Student: A tryptophan sits among leucines and arginines in the site on this target, a Sigma-70 family RNA polymerase sigma factor from Actinomycetota. What does such a surface want from a 63-residue minibinder?

The target sequence: MSTPQPDRERRFRTLHDDTYVDVLRFAQRRVHPSHAEDVVADAFLVAWRRLDQVPRKPDDARAWLFGIARHCLLNAQRGLKRHDALAVRIAETAPAVAAGPAEDEGVVRRLELAAAWHALSPAEQETLALCVFDDLTSAQAARVLGITAAAFRIRLLRARRALRRRLEPAPTPPVPAPAPTRLEARS

The starting binder: SALHAEFQRITKALVARIMELQRQIAAAGGKDKALIEQLRQVKEKFQRVLTEYDFKLLDEYLA

Tutor: We can compare mutations one by one against the template, meaning the best design so far. Every structure and every effect on binding here is a computer prediction, with nothing measured.

Student: Does changing the binder's Leu58 to Gly leave less affinity for the target?

Tutor: Yes, predicted affinity is far lower. Leu58, on the second helix, nestles against the target's Leu113, Trp117, Phe133 and Leu163. Glycine only grazes that area, so it probably leaves a hydrophobic gap and may also loosen the helix.

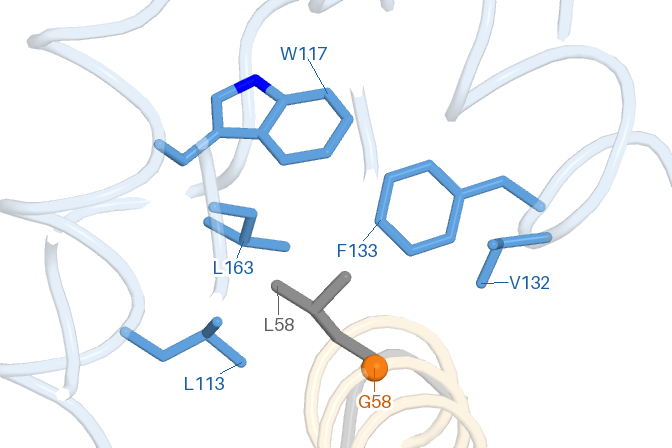
Leu58 to Gly, with the old side chain gray, the new residue orange, and target Leu113, Trp117, Phe133 and Leu163 blue. Throughout, dashed lines are the polar contacts of just the one model drawn; the text counts only contacts that most of the models share.

Student: Does His4 to Arg strengthen or weaken the complex?

Tutor: It is predicted to do neither. On the first helix, both residues hydrogen-bond to the backbone of target Val132 and lie against Asp135. Arginine adds a salt bridge to that aspartate without evident benefit, so His4 stays.

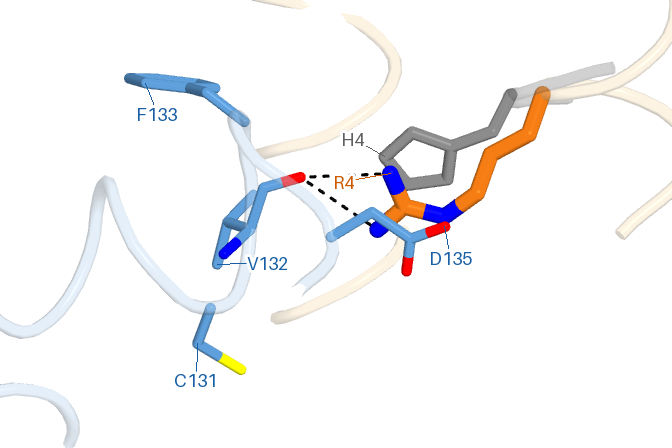
His4 to Arg, beside target Val132, Phe133 and Asp135.

Student: Should Ala63 to Glu be avoided?

Tutor: Not necessarily; it is modelled as neutral. The binder's terminal alanine hardly reaches target Arg160 and Arg164. Glutamate makes a backbone hydrogen bond to Arg160, but its charge finds no salt bridge. Alanine stays.

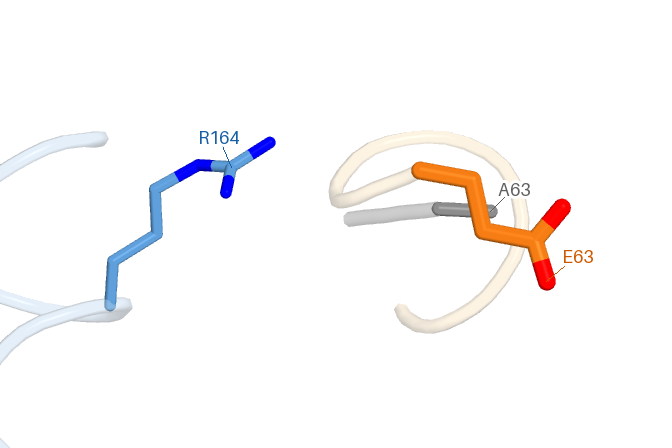
Ala63 to Glu, near target Arg164.

Student: Does the Met19 to His variant retain less affinity than the template?

Tutor: No, it is predicted to hold more, and it becomes the template. Methionine, on the first helix, has no stable partner, whereas histidine rests against target Tyr20, plausibly a favorable meeting of rings. Elsewhere, binder Thr11 gains a hydrogen bond to target Arg25, and binder Phe46 meets target Gln28.

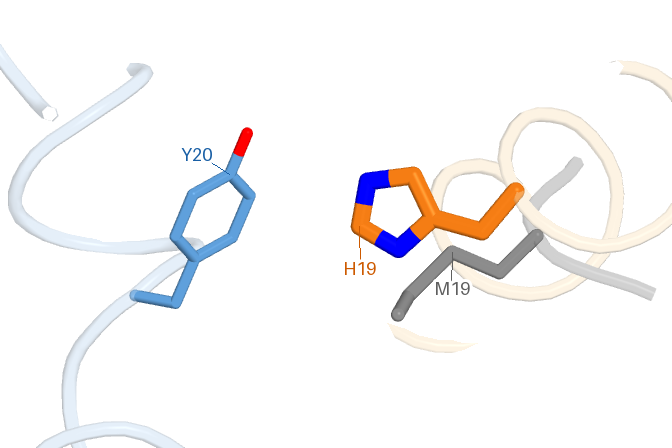
Met19 to His, beside target Tyr20.

Student: Does taking that His19 to Asp strengthen or weaken the complex?

Tutor: It weakens the modelled complex, so His19 stays. The contact with target Tyr20 disappears, as do hydrogen bonds from binder Thr11 and Gln47 to target Arg25 and Gln28. Of the three residues tried here, only histidine engages the tyrosine, which may explain its advantage.

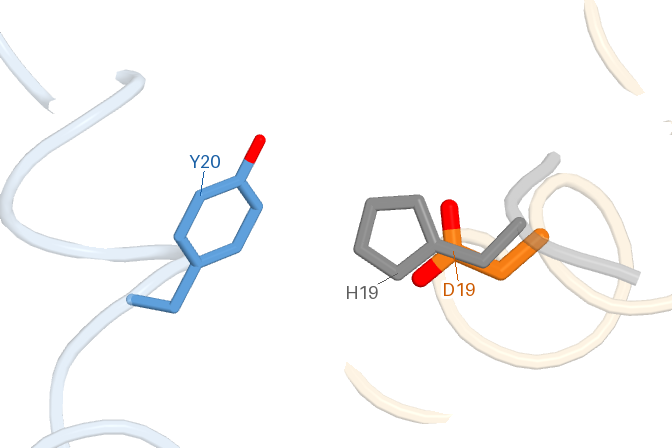
His19 to Asp, beside target Tyr20.

Student: Should Leu62 to Phe be avoided?

Tutor: Yes, predicted binding drops. Near the end of the second helix, leucine touches target Leu163 and makes a backbone hydrogen bond to Arg164. Phenylalanine touches both, plus target Arg160, but lacks that bond, and binder Tyr61 loses contact with target Leu128. The bulkier ring may disturb the local fit.

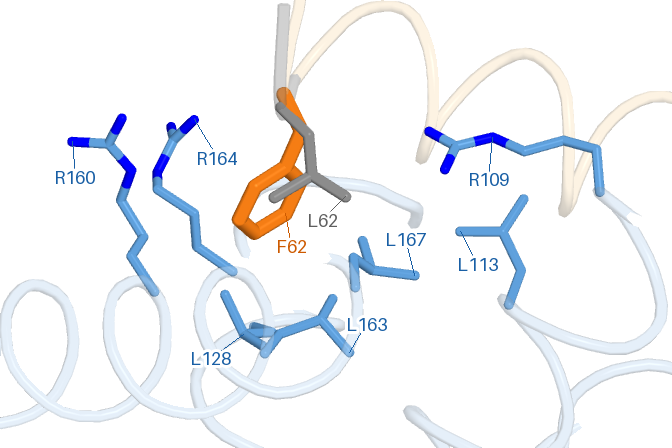
Leu62 to Phe, with target Leu128, Arg160, Leu163 and Arg164.

Student: Does Phe55 to Val leave less affinity than the template has?

Tutor: Yes, the computed affinity is lower. From the second helix, phenylalanine spans the target's Ile90, Thr93, Arg110, Leu113 and Ala114. Valine reaches only Arg110 and Leu113, and seems too small to bridge the target's loop and helix.

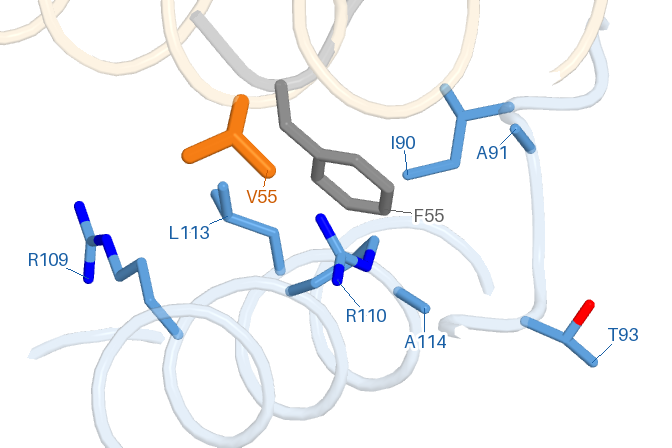
Phe55 to Val, with target Ile90, Thr93, Arg110, Leu113 and Ala114.

Student: Is the complex stronger or weaker with Asp54 to Asn?

Tutor: Stronger, by prediction, and Asn54 joins His19 in the template. Aspartate, on the second helix, forms a salt bridge with target Arg29 and touches Phe133. Asparagine keeps Phe133, hydrogen-bonds to Arg29, and both touches target Ile90 and bonds to its backbone. An amide can donate hydrogen bonds as well as accept them, which probably repays the lost charge.

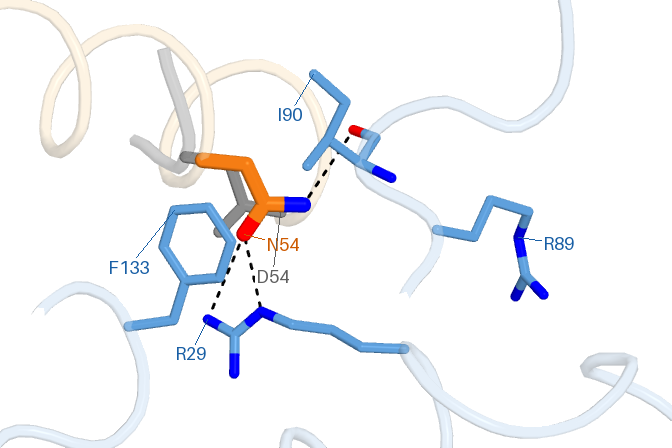
Asp54 to Asn, among target Arg29, Ile90 and Phe133.

Student: Should Val15 to Ala be avoided?

Tutor: Yes, predicted binding drops sharply. Valine seats the first helix against target Tyr20 and Val21, while alanine merely brushes Val21. Binder Gln47 also loses contact with target Glu92. This small hydrophobic patch appears to be an important anchor.

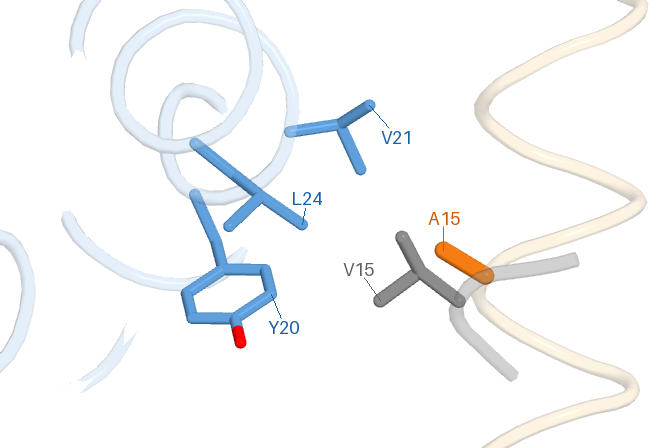
Val15 to Ala, facing target Tyr20, Val21 and Leu24.

Student: Does the Lys43 to Arg variant retain less affinity?

Tutor: No, it is expected to retain about the same. Either residue forms a salt bridge from the second helix to target Glu37, so the two positive groups look interchangeable. The template keeps lysine.

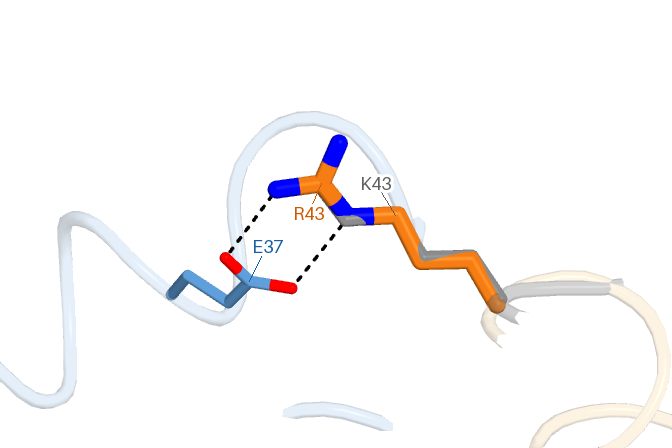
Lys43 to Arg, opposite target Glu37.

Student: Does Phe7 to Leu strengthen or weaken the complex?

Tutor: It strengthens the predicted complex, and Leu7 is carried forward. In the current template, this first-helix phenylalanine only skims target Arg25, whereas leucine settles against it. The smaller, branched side chain may fit better along the arginine's hydrocarbon stem.

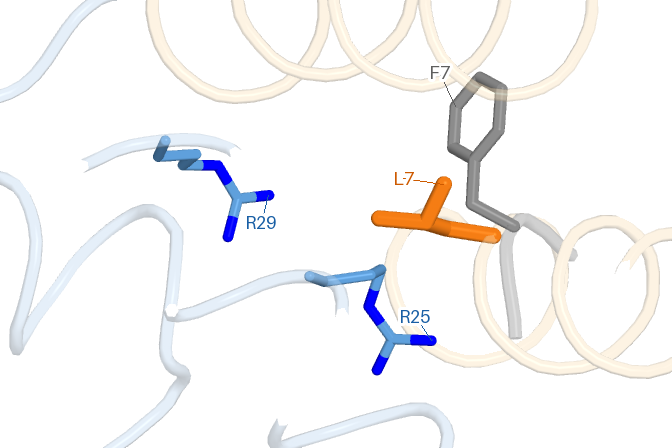
Phe7 to Leu, near target Arg25 and Arg29.

Student: Should Tyr61 to Phe be avoided?

Tutor: Not necessarily; this round is computed as neutral. Both rings reach from the second helix to target Leu128, Val132 and Arg160, suggesting that the hydroxyl adds little. Tyrosine stays.

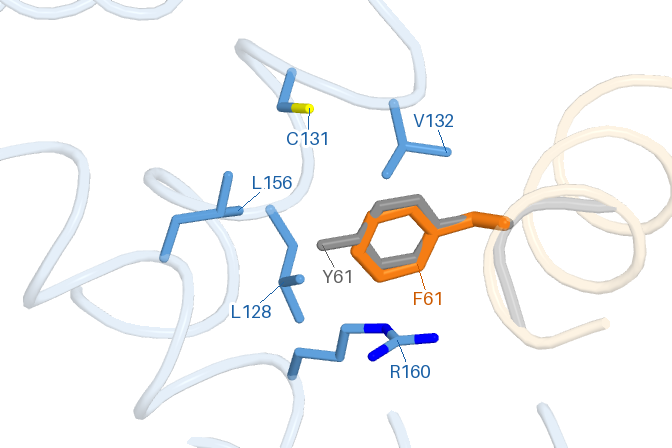
Tyr61 to Phe, among target Leu128, Val132 and Arg160.

Student: Does Leu50 to Met leave less affinity?

Tutor: No, predicted affinity is about level. Leucine, on the second helix, lies against target Arg25, Gln28 and Arg29. Methionine loses the glutamine but keeps both arginines, which apparently suffices. The template is unchanged.

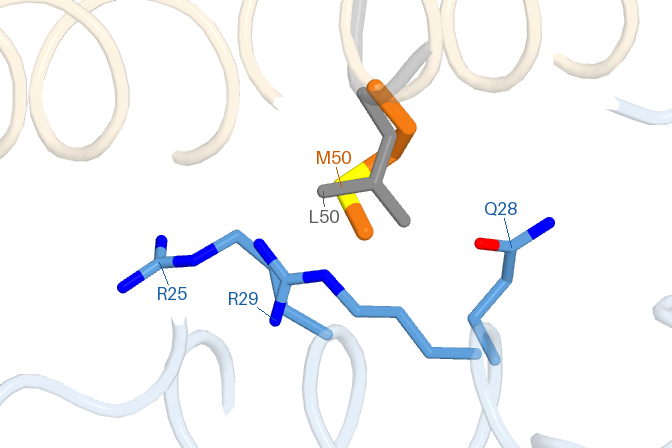
Leu50 to Met, beside target Arg25, Gln28 and Arg29.

Student: Does Ala63 to Ser strengthen or weaken the complex?

Tutor: Neither, according to the prediction, so alanine remains. Both make only glancing contact with target Arg164. Together with the glutamate round, this suggests that the terminal side chain matters little.

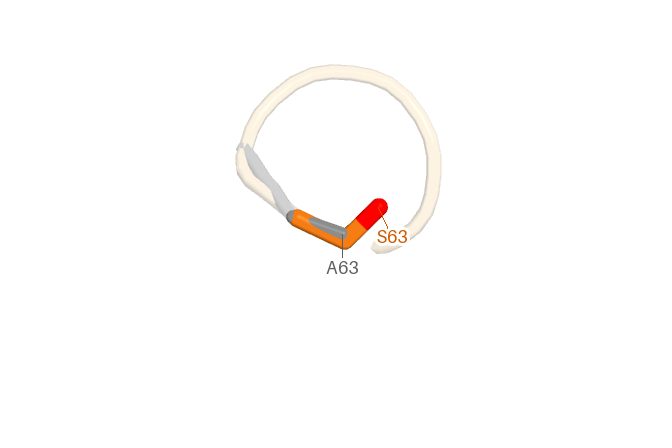
Ala63 to Ser, with no target residue close enough to draw.

Student: Should Asp59 to Leu be avoided?

Tutor: Not necessarily; modelled binding is about the same. Aspartate, on the second helix, forms a salt bridge with target Arg109, while leucine leans on Arg109 and Leu113. Binder Leu58 also gains contact with target Ile90 and Leu113. Nonpolar contact may offset the lost charge pair, and Asp59 stays.

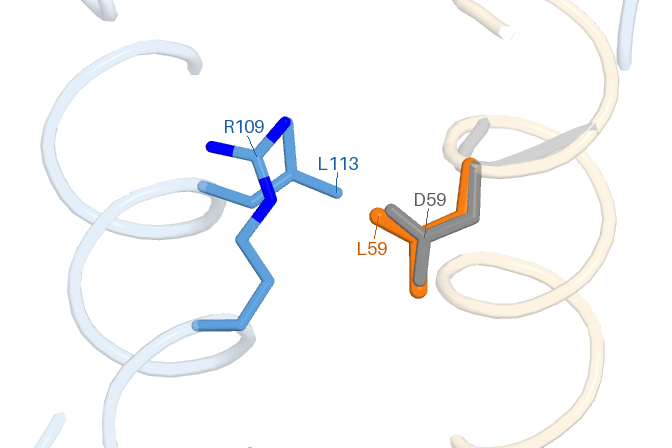
Asp59 to Leu, next to target Arg109 and Leu113.

Student: Does the Gln8 to Arg variant retain less affinity than the template?

Tutor: No, it is predicted to retain roughly the same. Glutamine, on the first helix, hydrogen-bonds to target Arg25. Arginine instead forms salt bridges with target Asp22 and Asp135, but sits near the target's positive Arg25 and Arg62. Attraction and repulsion may cancel, and Gln8 stays.

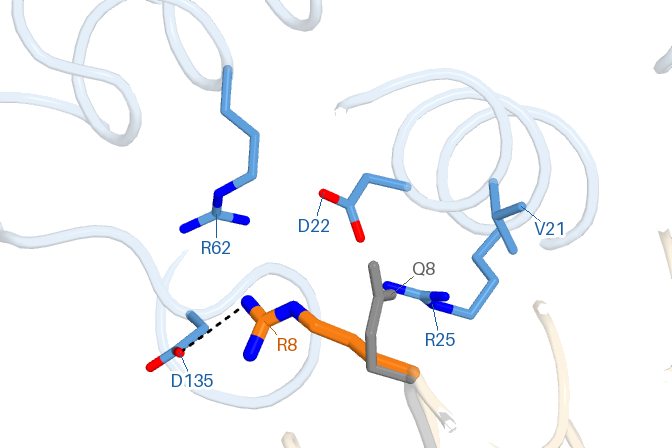
Gln8 to Arg, among target Asp22, Arg25, Arg62 and Asp135.

Student: Which design ranks best overall?

Tutor: The one combining Phe7 to Leu, Met19 to His and Asp54 to Asn. It ranks far above the start in the predictions, and its interface is modelled with confidence.

Its sequence: SALHAELQRITKALVARIHELQRQIAAAGGKDKALIEQLRQVKEKFQRVLTEYNFKLLDEYLA

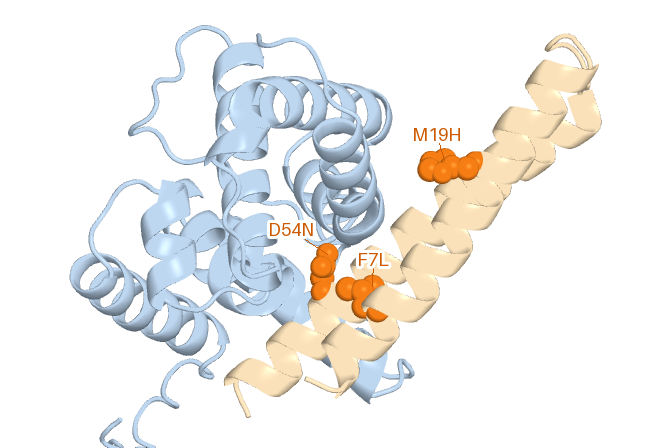
The whole final complex, with the target pale blue, the binder pale orange, and side chains that differ from the start as orange spheres.

Student: So what does this target want from a binder?

Tutor: The predictions favor hydrophobic anchors on both binder helices. Val15, against target Tyr20 and Val21, and Leu58, against target Trp117 and Phe133, suffer most when cut down. Binder position 55 prefers a broad ring to valine, and position 61 accepts tyrosine or phenylalanine, but positions 7 and 62 prefer leucine to phenylalanine.

Among polar residues, they favor histidine at 19, beside target Tyr20, and asparagine at 54, linking target Arg29 to the Ile90 backbone. Binder positions 4, 8, 43, 50, 59 and 63 tolerate the mutations tried, and extra salt bridges at 4 or 8 bring no clear predicted gain. The predictions argue against shrinking the anchors at 15, 55 and 58, putting aspartate at 19, or enlarging Leu62 to phenylalanine.